Student: The target is a YbjN domain-containing protein from the TACK group, and the site mixes hydrophobic side chains with acidic ones, largely on β-strands. How does a nanobody cover the oily patches without stranding the charges?

The target sequence is: MLSEDLVKKVKDILDGMNVRYEEGKVKDATFLISLWRTDKWDELEIDIVISPGNLVVLFSTLPVSSEGRENWLLNKNWDYNFAHFATDISGNVIVVSNIRGEDVSEELMRLSLASIIRAADDLKEAIEEESGNTIR

The starting nanobody is: QVQLQESGGGLVQAGGSLRLSCAASAANLDNLYMGWYRQAPGKERAAAAAALGNGSTFAADSVKGRFTISRDNAKNTVYLQMNSLKPEDTAVYYCAARFYSNPGYSYWGQGTQVTVSS

A model of the two together, with the target as the first chain:
């Protein structure tokens, strides 16, 4: 599949889902930047990168350090079928989903986005419970 | 590897303006998505504006029309012009840079404080 065809397919899917995004390019890759309101996040950034190598990467970099929660993150990766926790080089937690371009479909995009949102919400809920923000 | 240096923060009265700068030590800005994030007291760090390699820009709804991002590839620098500042804009402002090929390669500056007094 030509890279331009893959970009169009991804954008058509997002448009059909009524997802707002901003588009830009960095070298040969297309970036789609979307902001989401979830149960736990007023504004969750999910980036979608479409590369010439027939790969679509969906990810969110969270403002949460991975330090001291590595085992929790690794164990939680059993909970998500279409995304996983990782870390960036700065130690931030990221949630990543990779889709081969030939496999892109509305159904798979929905599953990937839902998994990212679920993982991000679970992490924030865990942090809130650690801080004792809920008093009964 | 990549180091980001923010400057231009400070104390300003509501309605005023500031211009933030972020200089990157990276060799080639064309490979970088660069943006500004901010963290207000008691809040999570959130996106404010981004400049993409093709010259397109993005601004979050809360600052649209007031903040303008620009980049100077010759100087490996991005700027955030902040106009009509409000007390709600008080935050630590962070510059971030990301390589398009790997989401694990995200670099962050140390942050610069912006305080908007009423």
């Amino acid at each position: 599949m030509l890279s331009e065809d893959l970009v169009k397919k991804v954008k058509d899917i997002l448009d059909g889902m009524n997802v707002r995004y901003e588009e830009g390019k960095v070298k040969d890759a297309t970036f789609l930047i979307s902001l989401w309101r979830t149960d736990k996040w007023d504004e969750l950034e999910i980036d979608i990168v479409i590369s010439p190598g027939n790969l679509v990467v969906l990810f969110s970099t969270l403002p949460v350090s991975s330090e001291g929660r590595e085992n929790w993150l690794l164990n939680k990766n059993w909970d998500y079928n279409f995304a996983h926790f990782a870390t960036d080089i700065s130690g931030n937690v990221i949630v990543v989903s990779n889709i081969r371009g030939e496999d892109v479909s509305e159904e798979l995009m929905r599953l990937s986005l839902a998994s990212i949102i679920r993982a991000a919400d679970d992490l924030k809920e865990a942090i809130e419970e650690e801080s004792g923000n809920t008093i009964r | 590897q990549v180091q980001l240096q923010e400057s231009g923060g400070g104390l300003v009265q509501a309605g005023g303006s500031l211009r933030l700068s972020c200089a990157a030590s990276a060799a080639n800005l064309d490979n970088l998505y660069m943006g500004w994030y901010r963290q207000a007291p008691g809040k999570e760090r959130a996106a404010a504006a981004a400049a993409l390699g093709n010259g397109s820009t993005f601004a979050a709804d809360s600052v649209k029309g007031r903040f303008t991002i620009s980049r100077d590839n010759a100087k490996n620098t991005v700027y955030l012009q902040m106009n009509s500042l409000k007390p709600e804009d008080t935050a630590v402002y962070y510059c971030a840079a990301r390589f398009y090929s790997n989401p694990g390669y995200s670099y962050w500056g140390q942050g610069t404080q912006v305080t908007v007094s009423s």

Tutor: We can follow that through substitutions, comparing each variant with the parent sequence, the best design so far. Every structure and outcome here is a computer prediction, with no laboratory measurement behind it. Numbering runs sequentially along each chain, rather than by an antibody scheme.

Student: What happens with N54G/S56V/Y100D/Y105Q in the nanobody?

Tutor: It is predicted to bind worse. In CDR3, Y100 lies against target V26, K27, A29 and F31, while aspartate keeps only K27. In CDR2, G54 loses a backbone hydrogen bond to target K25, and V56 remains peripheral. Q105 gains hydrogen bonds to the backbone of target T87 and I89, but binder G104 loses its own to I89. No single substitution can be blamed.

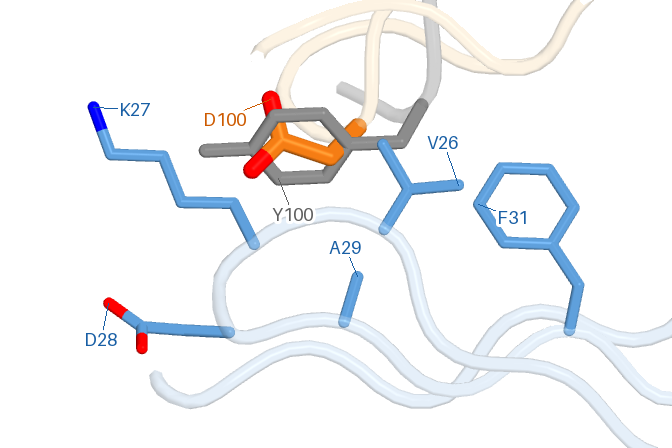
Y100D beside target V26, K27, D28, A29 and F31, with the old side chain gray, the new one orange and target residues blue. The close-ups each come from a single predicted structure, whose polar contacts are dashed; only those that persist from model to model count as bonds in the text.

Student: And S106A, in CDR3?

Tutor: Predicted affinity is about the same. Alanine still rests against target D88 and keeps the backbone hydrogen bond to target S90, so the serine hydroxyl seems dispensable here.

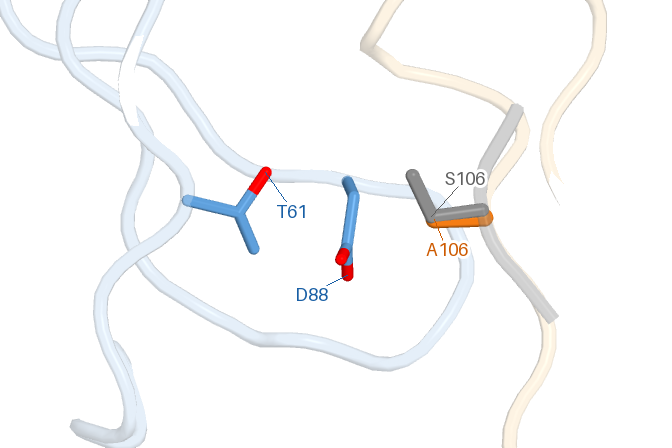
S106A with target T61 and D88.

Student: How does N31S/Y33S/N54Q/G104I fare?

Tutor: Predicted affinity hardly moves. In CDR1, position 31 stays marginal, while S33 gives up tyrosine's packing on target F31 and I33 and its hydrogen bond to E45. Q54 loses the backbone bond to target K25, but binder L52 picks one up, and I104 adds contact with target D88. Gains and losses may cancel.

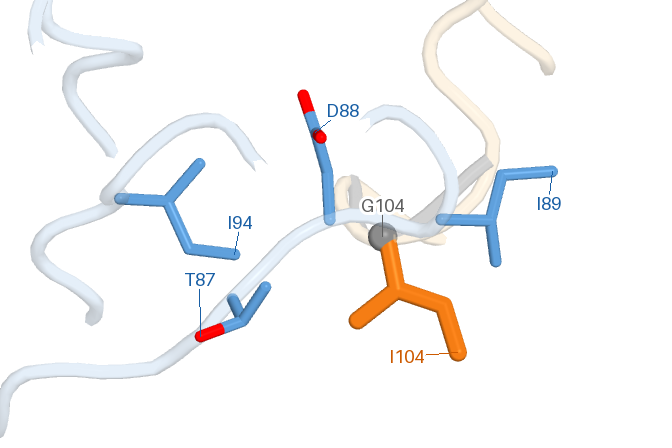
G104I near target T87, D88, I89 and I94.

Student: What about S106Y?

Tutor: It is predicted to bind far worse. The model cannot place the nanobody reliably, so there are no new contacts to read. The ring may be too bulky for the space serine occupies beside target D88.

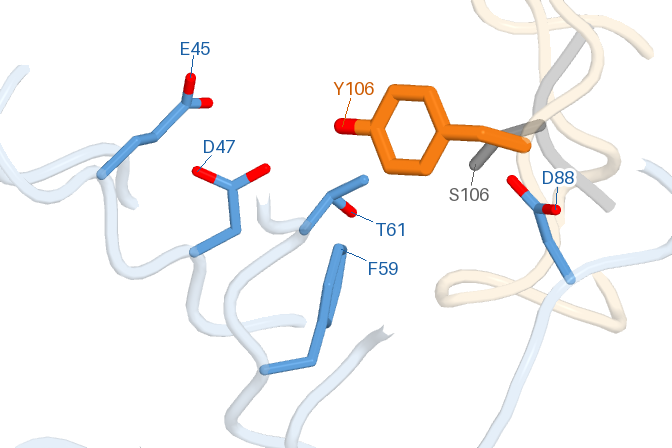
S106Y with target E45, D47, F59, T61 and D88.

Student: What does Y100A do?

Tutor: It leaves predicted affinity essentially unchanged. Alanine keeps target V26 and F31 while releasing K27 and A29. The ring apparently contributes less than its broad footprint suggests.

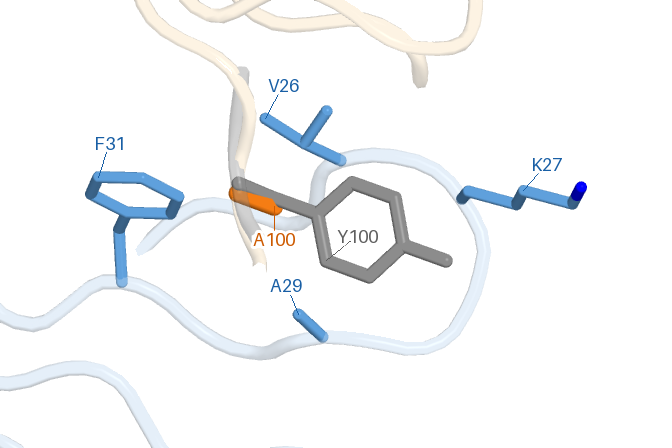
Y100A beside target V26, K27, A29 and F31.

Student: And Y33N/Y100V/S106N/Y107H together?

Tutor: Predicted affinity falls. N33 keeps target F31 but loses I33 and the hydrogen bond to E45, and V100 holds only target V26. N106 adds a hydrogen bond to target T61, while H107 meets I89 as tyrosine does. Shrinking both rings near F31 may uncover too much hydrophobic surface, though these changes are not separated.

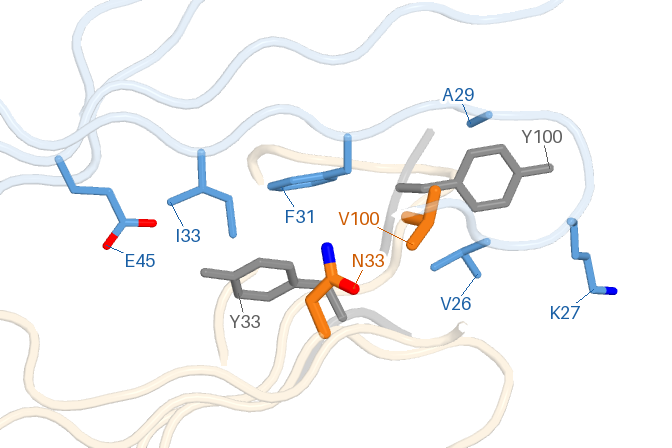
Y100V and Y33N with target V26, K27, A29, F31, I33 and E45.

Student: How about P103I, in CDR3?

Tutor: It is predicted to bind about as well as the parent sequence. Proline contacts target F59 and I94, and isoleucine contacts V57, F59 and V96. Either modest nonpolar side chain seems to suit this hydrophobic patch.

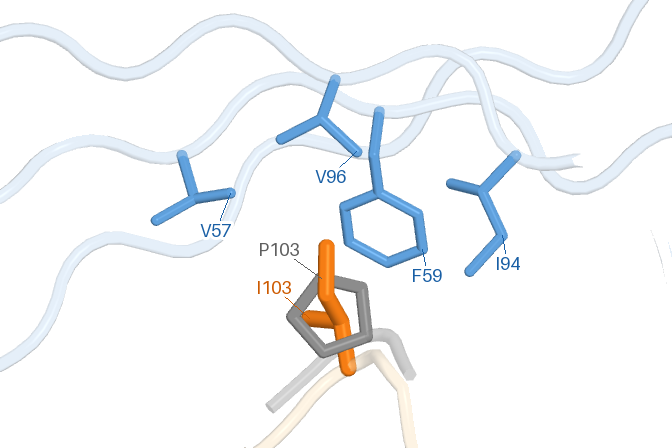
P103I among target V57, F59, I94 and V96.

Student: What about S106N alone?

Tutor: There is no appreciable change in predicted affinity. Asparagine keeps serine's contacts and adds hydrogen bonds to target T61 and D88. Those may only repay the cost of taking its amide out of water.

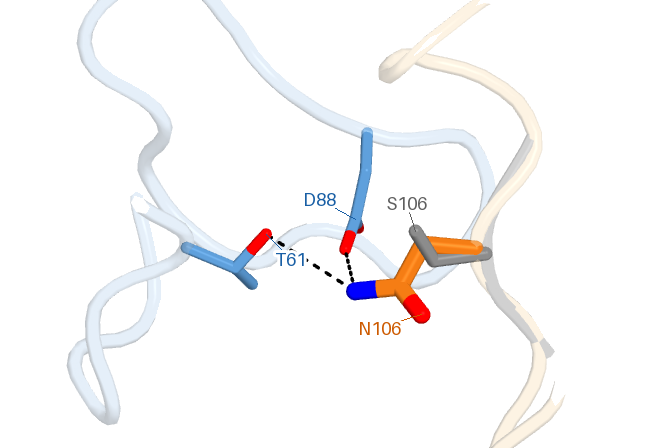
S106N with target T61 and D88.

Student: And L52F, in CDR2?

Tutor: Predicted affinity rises, and this becomes the parent sequence. Leucine lies on target G24 and I33, and phenylalanine keeps both while reaching F31. Glycine has no side chain, so it plausibly leaves room for a flat ring to settle on the strand and join the hydrophobic cluster.

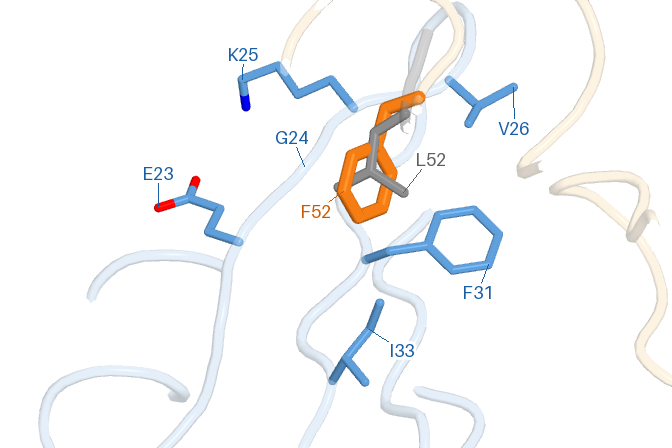
L52F beside target E23, G24, K25, V26, F31 and I33.

Student: What comes of adding L32Y/N54D/R98F/Y105G?

Tutor: That variant is predicted to bind far better, and all four substitutions carry forward. D54 keeps the backbone pairing with target K25 and adds another hydrogen bond to that backbone. In CDR3, F98 gives up arginine's salt bridge to target D47 and only grazes F59 and T61. G105 has little of tyrosine's contact with target I89, and Y32, like leucine, just brushes V26. Binder S106 gains a hydrogen bond to target D88. These contacts don't explain so large a gain, and no one substitution can take the credit.

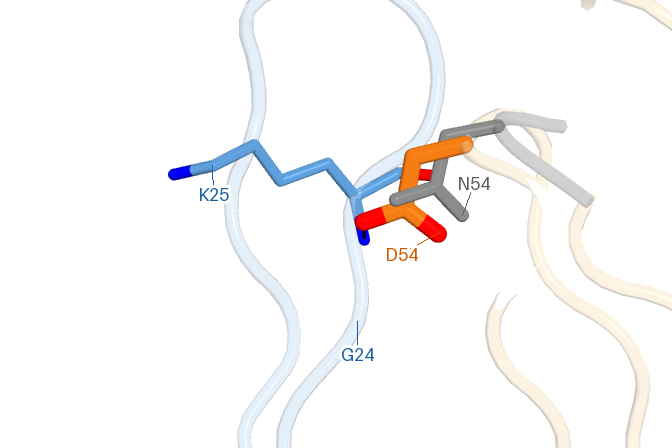
N54D with target G24 and K25.

Student: What does P103F do?

Tutor: It lowers predicted affinity. In this parent sequence, proline sits on target V57, F59 and V96, whereas phenylalanine contacts only I94. Binder Y100 also shifts from target V26, K27 and A29 to V49 and V57. Since isoleucine is tolerated in the starting design, the trouble is probably a ring large enough to displace the loop.

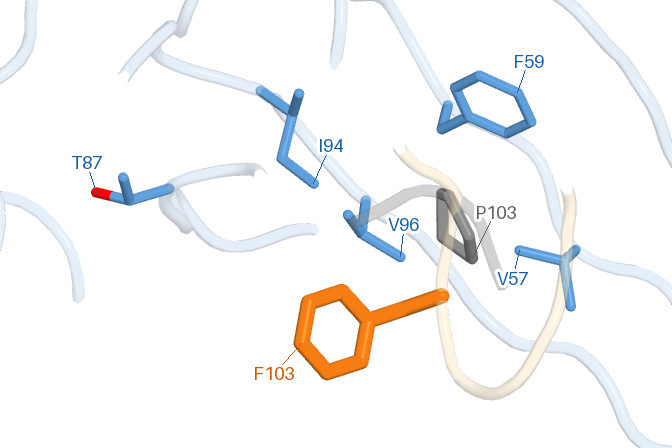
P103F among target V57, F59, T87, I94 and V96.

Student: And F58Y, in CDR2?

Tutor: Predicted affinity stays level. Tyrosine keeps the contact with target E22 and adds I33, with no evident benefit, so phenylalanine stays.

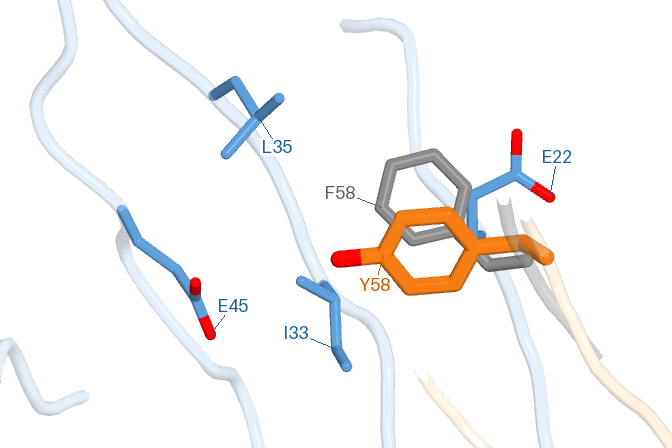
F58Y near target E22, I33, L35 and E45.

Student: How does F52T compare?

Tutor: It is predicted to bind worse. Threonine retains target G24 but loses F31 and I33, presumably because it is too short to cover them.

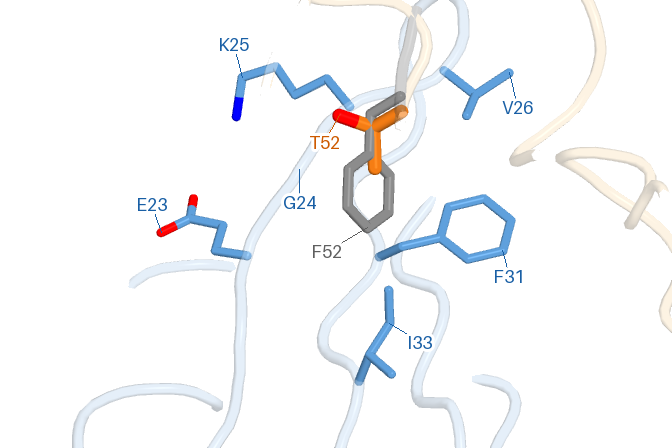
F52T beside target E23, G24, K25, V26, F31 and I33.

Student: And F52Y?

Tutor: Predicted affinity is far lower. The ring still meets target G24, F31 and I33, but binder Y33 loses target I33, and binder D54 loses its extra hydrogen bond to target K25. The hydroxyl may be poorly accommodated and unsettle its neighbours, although the contacts don't fully account for the size of the drop.

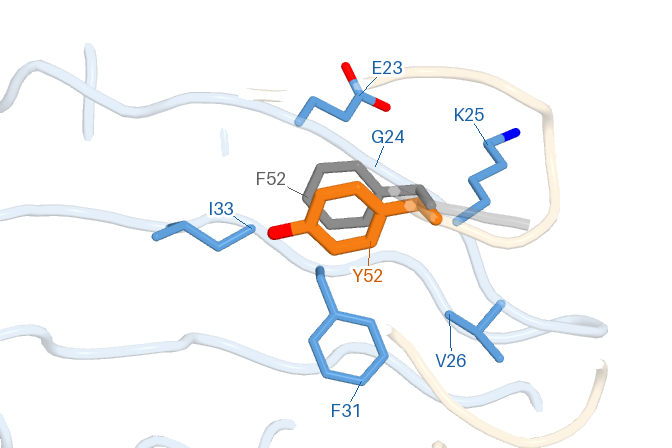
F52Y beside target E23, G24, K25, V26, F31 and I33.

Student: What happens with S106D?

Tutor: Predicted affinity falls. Aspartate gains a hydrogen bond to target T61, but loses serine's bonds to D88 and S90 and puts a negative charge beside D88. Similarly sized asparagine is tolerated in the starting design, which points to charge repulsion.

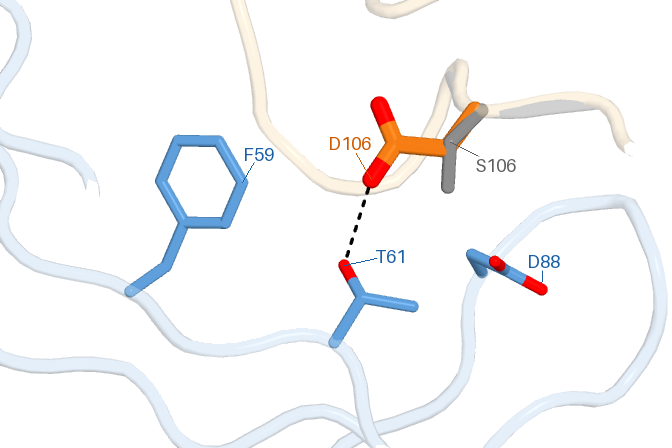
S106D with target F59, T61 and D88.

Student: What about F98N?

Tutor: It is predicted to bind far worse. Phenylalanine only skims target F59 and T61, and asparagine makes no lasting contact. Binder P103 also loses target V96, and binder S106 its hydrogen bond to target D88. Perhaps a large side chain here supports the shape of CDR3, which would matter more than its direct contacts suggest.

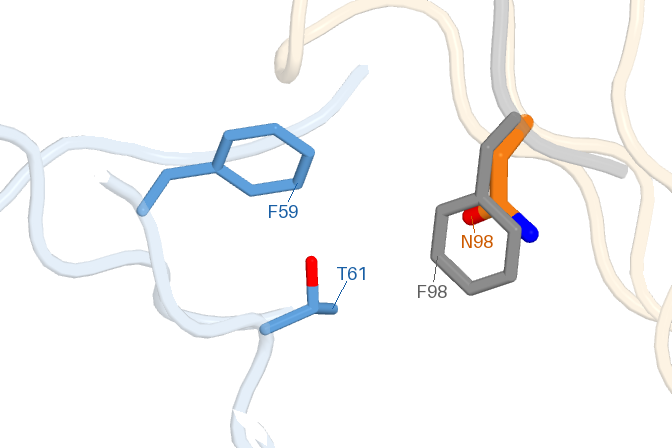
F98N with target F59 and T61.

Student: And Y33R?

Tutor: Predicted affinity is higher, so the substitution is kept. Tyrosine contacts target F31, I33 and D47 and hydrogen-bonds to E45. Arginine still lies along F31 and I33, but forms salt bridges with both E45 and D47. Its hydrocarbon stem and charged tip seem to suit this boundary between oily and acidic surface. It also supplies the pairing that binder R98 provides in the starting design.

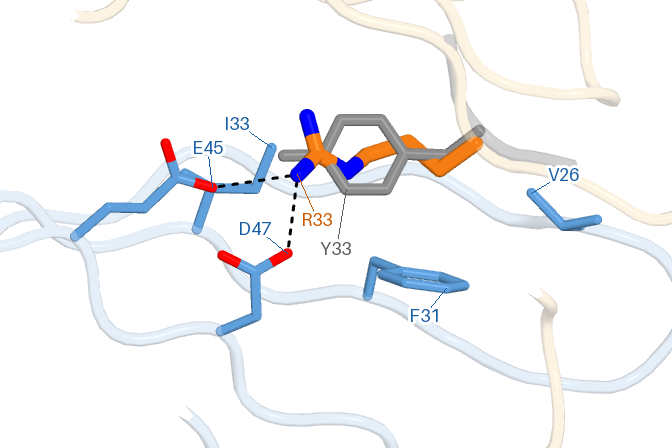
Y33R with target V26, F31, I33, E45 and D47.

Student: Which design comes out best overall?

Tutor: The one carrying L32Y/Y33R/L52F/N54D/R98F/Y105G. It is predicted to bind far better than the starting nanobody, with a confidently modelled interface.

Its sequence is: QVQLQESGGGLVQAGGSLRLSCAASAANLDNYRMGWYRQAPGKERAAAAAAFGDGSTFAADSVKGRFTISRDNAKNTVYLQMNSLKPEDTAVYYCAAFFYSNPGGSYWGQGTQVTVSS

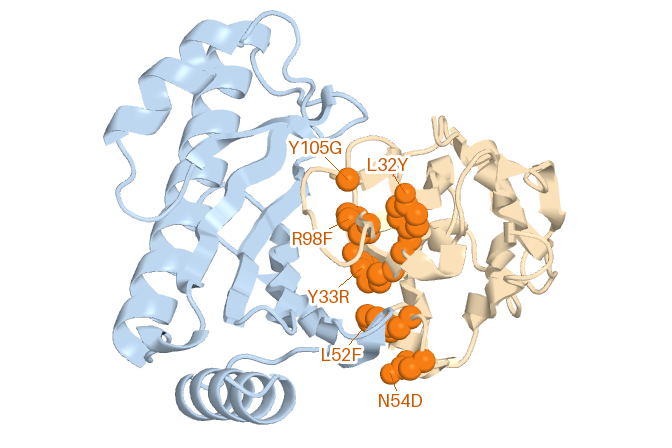
The whole final complex, with the target pale blue, the binder pale orange and side chains that differ from the start as orange spheres.

Student: So what does this target want from a binder?

Tutor: The predictions favor phenylalanine at binder position 52, covering target G24, F31 and I33, and arginine at 33, reaching across the same cluster to E45 and D47. In CDR3, they favor phenylalanine over asparagine at 98, a modest nonpolar residue at 103 against target F59 and its neighbours, and a small, uncharged one at 106 beside target D88.

Backbone hydrogen bonds join binder G53 and D54 to target K25, and binder G104 to target I89. Framework residues also take part, with salt bridges from binder E44 to target K124 and binder D61 to target R20, though neither is varied. Binder position 100 tolerates alanine, and 58 accepts either phenylalanine or tyrosine.

The predictions argue against threonine or tyrosine at 52, asparagine at 98, phenylalanine at 103, and a bulky ring or negative charge at 106.